# Mutants of a minibinder against galactoside O-acetyltransferase

The target is galactoside O-acetyltransferase from Pseudomonadota.

Target sequence: MSIGTGFTTGQYCRIEAANGKEGKKTLTIGSHVEINDACHIAALDSITIGNNVLIASQVYITDHDHGEITKEELLIHPNQRKLVYAPVVIEDDVWIGEKVAILKGVTVGKGSVIGAGAVVTKDVPPYSVAAGIPARILKTL

Starting binder sequence: RKYILVEIILKNEKGNEYLWRLTLFFDEDLPDESEEAKRIVRDGAEYMRNNMKMFVEAKVRVSGTMSQKMKDFMIELLNQ

All structures and outcomes are computed predictions, and none has been confirmed by experiment.

## 1. Tyrosine 47 to aspartate

Mutating tyrosine 47 to aspartate on the binder raises predicted binding over the starting design. In the binder's first helix, Tyr47 rests against target Lys25. Asp47 forms a salt bridge with that lysine, and also contacts target Met1 and hydrogen-bonds to its backbone. A carboxylate appears to suit this positively charged spot better than an aromatic ring. The mutant becomes the working design.

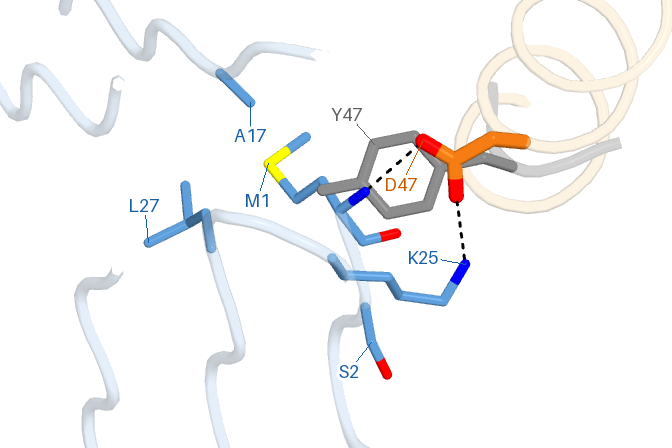
Tyrosine 47 (gray) to aspartate (orange), with target residues including Met1 and Lys25 in blue. Each close-up shows one of several predicted models, with close polar atoms joined by dashes; the description keeps to bonds found in a majority of the models.

## 2. Leucine 24 to glycine

Relative to the working design, leucine 24 to glycine gives a far poorer predicted binder. Leu24, in the binder's second strand, lies against target Asn19, which glycine hardly reaches. Binder Leu22 also shifts from target Ala18 to Met1, and binder Asp47 loses its packing against Met1. Glycine may both remove useful surface and loosen the strand. Leu24 is retained.

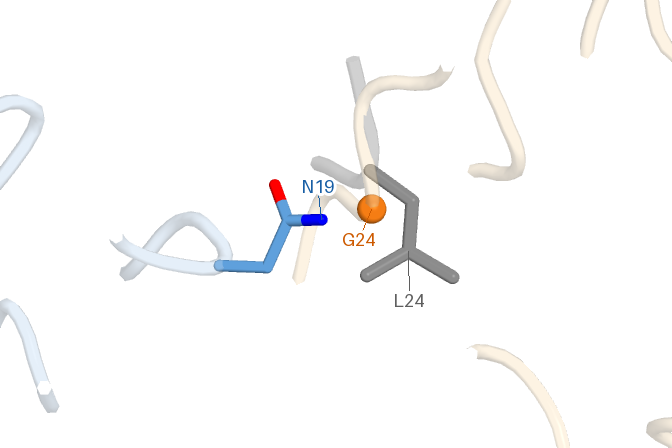
Leucine 24 to glycine, beside target Asn19.

## 3. Leucine 22 to alanine and phenylalanine 25 to leucine

If leucine 22 to alanine and phenylalanine 25 to leucine are made together, the working design is expected to remain much the better binder. Binder Leu22 covers target Ala17 and Ala18, while binder Phe25 contacts Ala18 and hydrogen-bonds through its backbone to target Asn19. The mutant cannot be placed reliably on the target, so its contacts are unknown, and neither mutation can be blamed alone.

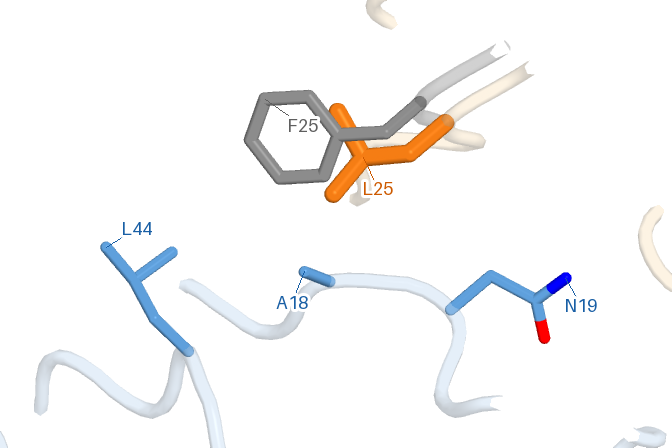
Phenylalanine 25 to leucine, with target Ala18, Asn19 and Leu44.

## 4. Tyrosine 18 to phenylalanine and phenylalanine 25 to leucine

There is reason to expect that tyrosine 18 to phenylalanine, with phenylalanine 25 to leucine, makes binding neither stronger nor weaker. Binder Phe18 keeps the tyrosine's contacts with target Thr9, Cys13 and Ile15, suggesting that the hydroxyl adds little. Binder Leu25 loses contact with target Ala18 but preserves the backbone hydrogen bond to Asn19. Neither mutation is kept.

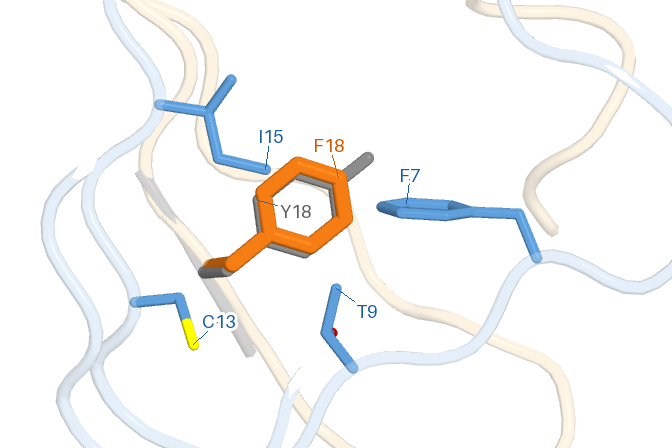
Tyrosine 18 to phenylalanine, among target Phe7, Thr9, Cys13 and Ile15.

## 5. Asparagine 51 to isoleucine

Once asparagine 51 to isoleucine is introduced, the modelled interaction weakens. In the working design's first helix, Asn51 touches target Met1 and hydrogen-bonds to its backbone. Isoleucine trades that bond for contact with target Ile3, and binder Trp20 reaches target Phe7. However, binder Asn12 and Asn16 lose their hydrogen bonds to target Thr9, and Asn16 also leaves target Gly10. These losses may outweigh the added packing, and the mutant is set aside.

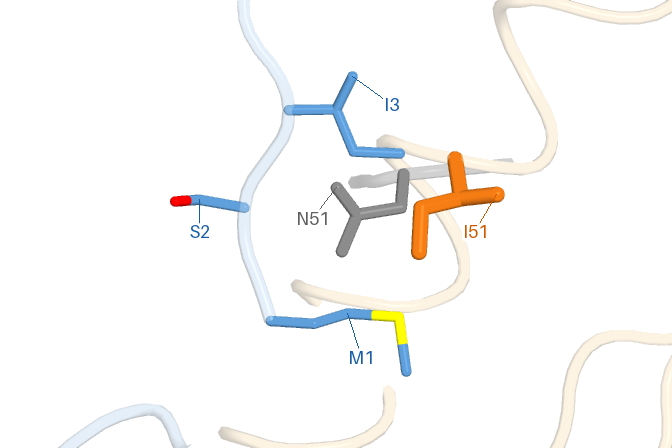
Asparagine 51 to isoleucine, near target Met1, Ser2 and Ile3.

## 6. Asparagine 16 to glutamine and leucine 24 to asparagine

Asparagine 16 to glutamine, combined with leucine 24 to asparagine, is predicted to strongly disfavor complex formation. Binder Asn16 hydrogen-bonds to target Thr9 and Gln11, and binder Leu24 leans on target Asn19. No dependable bound structure emerges for the mutant. Disturbing both ends of the second strand may be responsible, but the two effects cannot be separated.

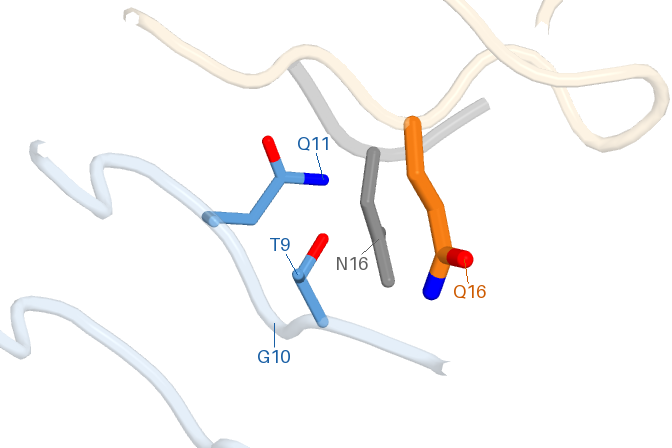
Asparagine 16 to glutamine, overlaid on the earlier design's pose, with target Thr9, Gly10 and Gln11.

## 7. Tyrosine 18 to leucine

With tyrosine 18 to leucine on the binder, computed binding rises above that of the working design. Leu18 meets the same target residues as the tyrosine: Thr9, Cys13 and Ile15. The contacts therefore do not explain the gain, although a smaller aliphatic side chain may fit this largely nonpolar patch better than a ring. Leu18 joins Asp47 in the working design.

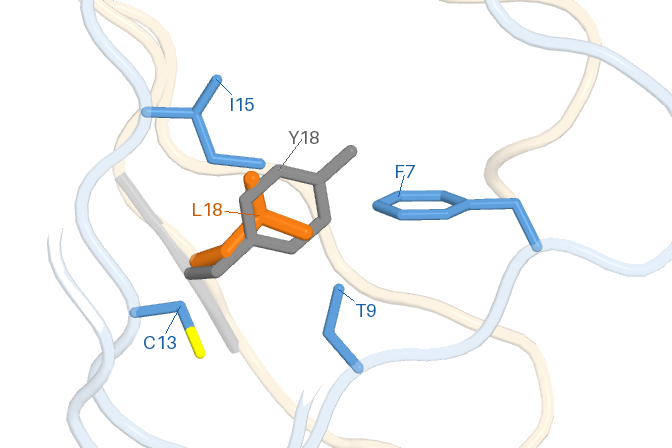
Tyrosine 18 to leucine, among target Phe7, Thr9, Cys13 and Ile15.

## 8. Asparagine 16 to leucine

Compared with the working design, asparagine 16 to leucine yields a much poorer predicted binder. Leucine still lies against target Gly10 and Gln11, but its side chain cannot hydrogen-bond to Gln11 or the Thr9 backbone. Binder Asn12 also loses its bond to Thr9, and binder Leu18 parts from target Ile15. The asparagine amide seems to anchor this end of the strand, and it is retained.

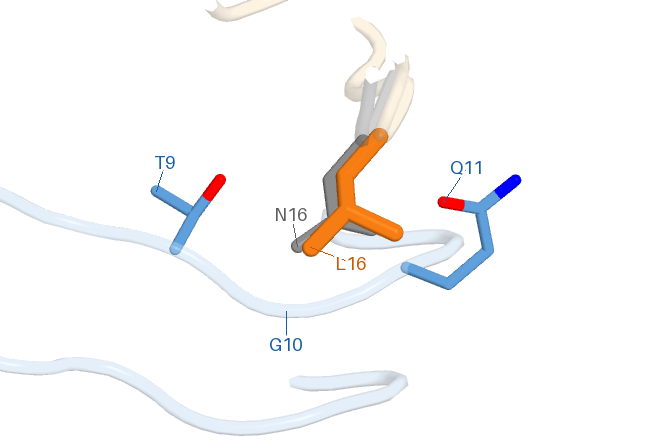
Asparagine 16 to leucine, beside target Thr9, Gly10 and Gln11.

## 9. Tryptophan 20 to leucine and asparagine 51 to isoleucine

If tryptophan 20 to leucine and asparagine 51 to isoleucine are both made, the working design is predicted to be outperformed by a wide margin. Binder Leu20 keeps the tryptophan's contacts with target Met1 and Ile15, while binder Ile51 again exchanges a hydrogen bond to Met1 for contact with target Ile3. Binder Leu22 and Met48 now also meet Met1, although binder Asn16 loses its hydrogen bond to target Gln11.

Ile51 alone is unfavorable in mutant 5, so its effect may depend on its neighbors. Removing the bulky indole could let nonpolar side chains close around target Met1, but no mutant isolates that change. Both mutations enter the working design.

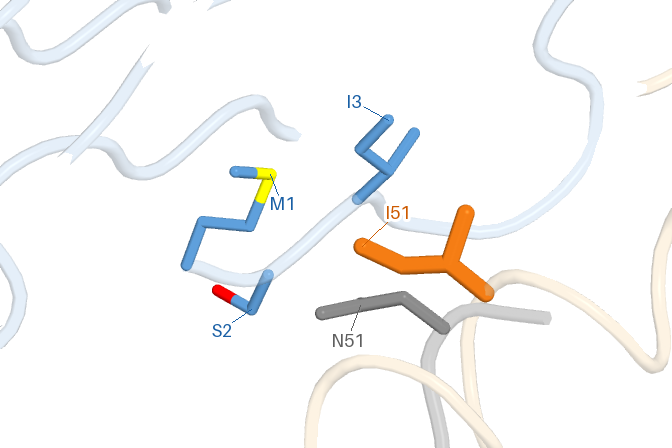
Asparagine 51 to isoleucine, with target Met1, Ser2 and Ile3.

## 10. Arginine 21 to glutamate

Arginine 21 to glutamate is expected to make binding neither stronger nor weaker. Binder Arg21 forms a salt bridge with target Glu16 while sitting near the like charge of target Arg14. Glutamate reverses this arrangement, pairing with Arg14 and approaching Glu16. Each residue thus has an attraction and a repulsion that plausibly offset, and the backbone bonds to target Ile15 and Ala17 persist. Arg21 stays.

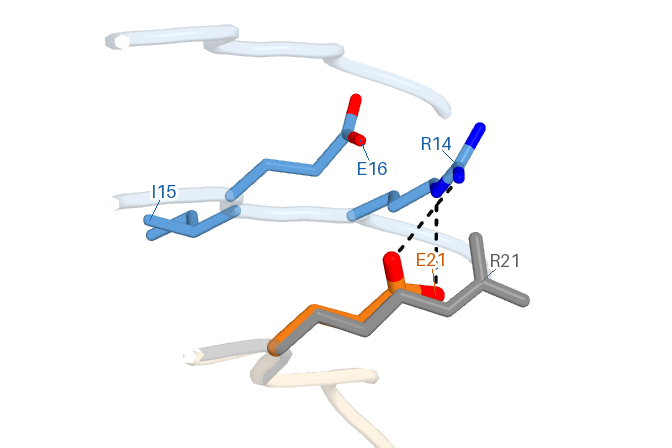
Arginine 21 to glutamate, opposite target Arg14, Ile15 and Glu16.

## 11. Arginine 21 to lysine

Once arginine 21 to lysine is introduced, the predicted interaction persists essentially unaltered. Lysine preserves the backbone bonds and the salt bridge to target Glu16 without coming close to target Arg14. Relieving that repulsion brings no evident benefit, which suggests that charge matters little here. The mutation is not adopted.

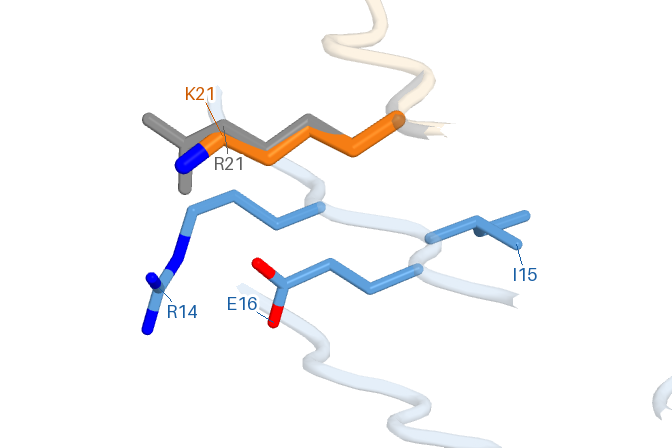
Arginine 21 to lysine, opposite target Arg14, Ile15 and Glu16.

## 12. Leucine 22 to glutamine

Leucine 22 to glutamine is predicted to leave complex formation largely unaffected. Binder Leu22 contacts target Met1, Ala17 and Ala18, whereas glutamine only grazes Met1 and Ala17. The contacts do not explain why this loss is tolerated. The working design keeps Leu22.

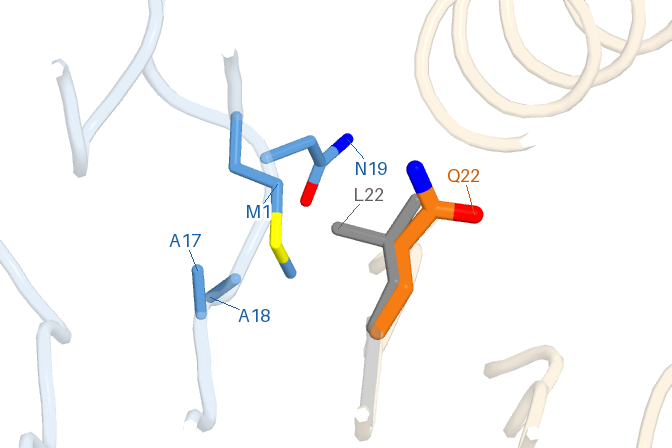
Leucine 22 to glutamine, with target Met1, Ala17, Ala18 and Asn19.

## 13. Phenylalanine 25 to tyrosine and threonine 65 to serine

With phenylalanine 25 to tyrosine and threonine 65 to serine on the binder, computed binding stays level. Binder Tyr25 reproduces the contact with target Ala18 and the backbone bond to Asn19. Binder position 65 lies in a loop and makes no lasting target contact with either side chain. Neither mutation is carried forward.

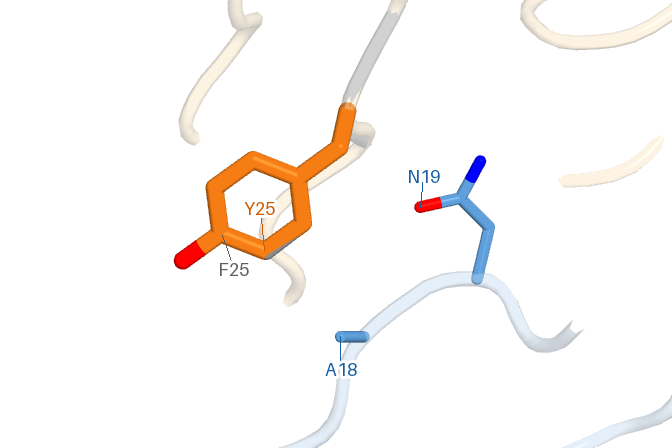
Phenylalanine 25 to tyrosine, beside target Ala18 and Asn19.

## 14. Glutamate 33 to aspartate

Relative to the working design, glutamate 33 to aspartate gives a roughly equivalent predicted binder. The mutation shortens a binder loop side chain while conserving its charge, and neither residue engages the target consistently. Glu33 remains.

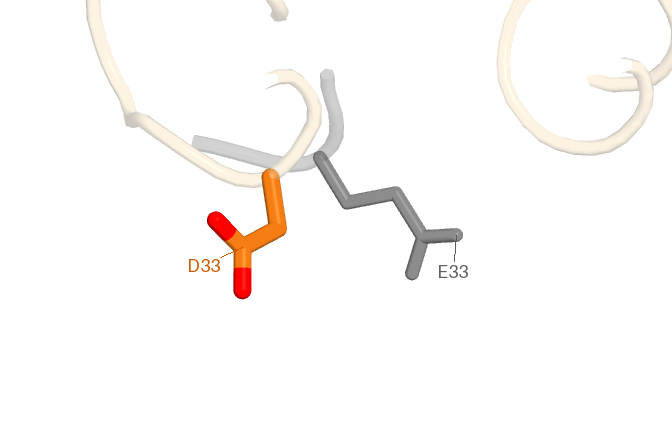
Glutamate 33 to aspartate, with no target residue near enough to be drawn.

## 15. Leucine 20 to phenylalanine

If leucine 20 to phenylalanine is made, the working design is expected to remain the better binder. Phe20 keeps the contacts with target Met1 and Ile15 and adds Ile3, and binder Asn16 regains its hydrogen bond to target Gln11. These gains do not account for the decline. One possibility is that a rigid aromatic ring fits this space less comfortably than leucine, despite touching more of the target.

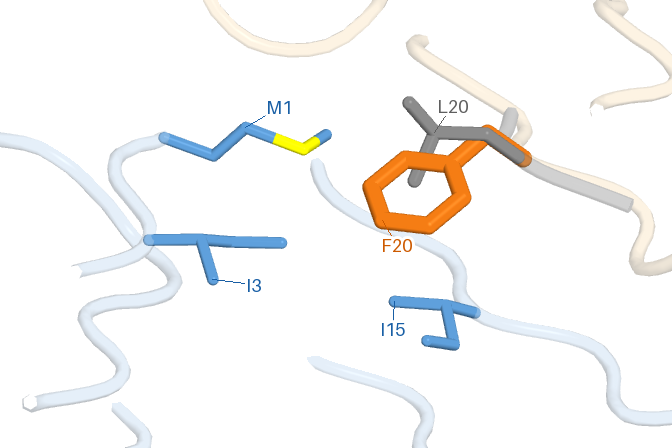
Leucine 20 to phenylalanine, among target Met1, Ile3 and Ile15.

## 16. Glycine 15 to leucine

There is reason to expect that glycine 15 to leucine makes binding far weaker. Binder Gly15 only brushes target Gln11, and the mutant has no reliable bound arrangement to inspect. Glycine allows backbone angles that are unfavorable for leucine, which may matter where the binder turns into its second strand. Gly15 is retained.

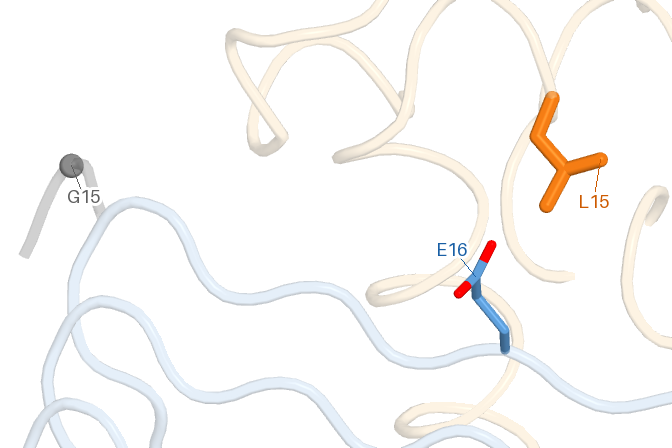
Glycine 15 to leucine, superimposed on the earlier design's pose, with target Glu16.

## 17. Leucine 20 to arginine

Once leucine 20 to arginine is introduced, the modelled interaction weakens sharply. Arginine still reaches target Met1 and Ile15, but binder Leu22 and Met48 lose contact with Met1, and binder Ile51 separates from target Ile3. A long, charged side chain probably disrupts this nonpolar cluster. Leu20 stays.

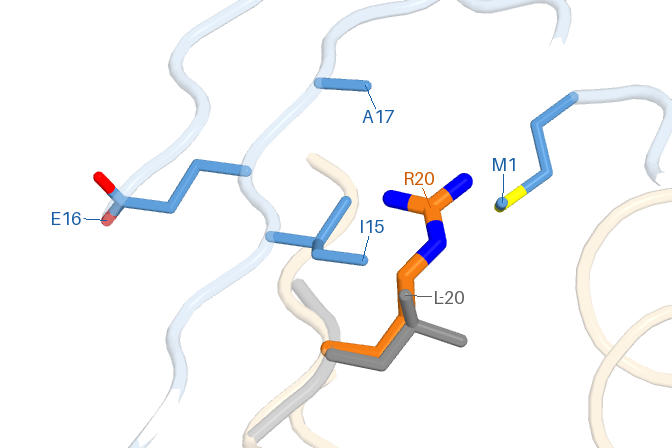
Leucine 20 to arginine, with target Met1, Ile15, Glu16 and Ala17.

## 18. Phenylalanine 25 to serine

Phenylalanine 25 to serine is predicted to have little effect on complex formation. Serine gives up the contact with target Ala18 but maintains the backbone hydrogen bond to Asn19. As in mutant 4, the ring appears dispensable. The working design is unchanged.

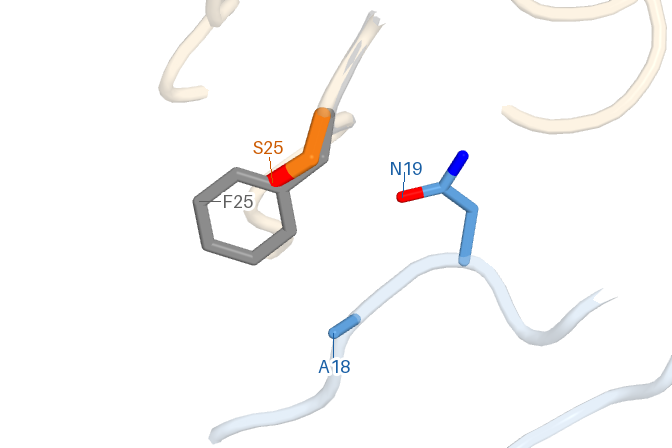
Phenylalanine 25 to serine, beside target Ala18 and Asn19.

## Final design and target preferences

The best design is mutant 9, whose predicted binding far exceeds that of the starting design and whose interface is modelled with confidence. It carries tyrosine 18 to leucine, tryptophan 20 to leucine, tyrosine 47 to aspartate and asparagine 51 to isoleucine.

Final binder sequence: RKYILVEIILKNEKGNELLLRLTLFFDEDLPDESEEAKRIVRDGAEDMRNIMKMFVEAKVRVSGTMSQKMKDFMIELLNQ

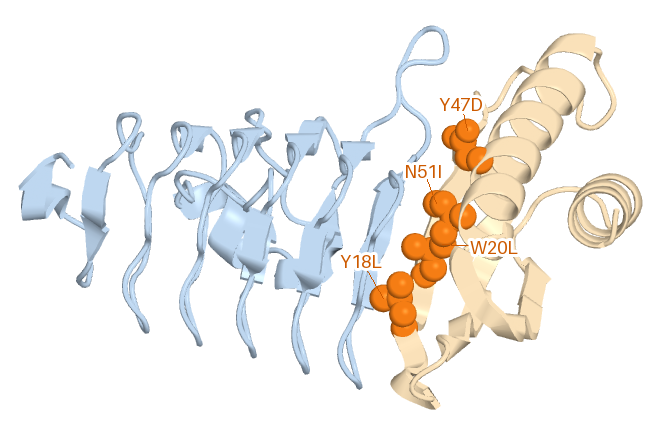
The whole final complex, with the target in pale blue, the binder in pale orange and side chains that differ from the start as orange spheres.

The predictions favor a binder that pairs a strand with the target, using the backbones of binder Glu17, Leu19, Arg21 and Thr23 to bond along target Tyr12 to Asn19. Beside this pairing, they favor medium-sized aliphatic side chains: binder Leu18 against target Cys13 and Ile15, and binder Leu20 together with Ile51 around target Met1, Ile3 and Ile15. The preferred polar anchors are asparagine at binder position 16, bonding to the target Thr9 backbone, and aspartate at binder position 47, pairing with target Lys25.

Binder position 21 accepts either charge, position 22 tolerates glutamine and position 25 tolerates several sizes, although shrinking 22 and 25 together is costly in an earlier working design. The predictions favor keeping binder Gly15 and Leu24, and avoiding aromatic rings at binder positions 18 and 20, arginine at 20, leucine at 15 or 16, and glycine at 24.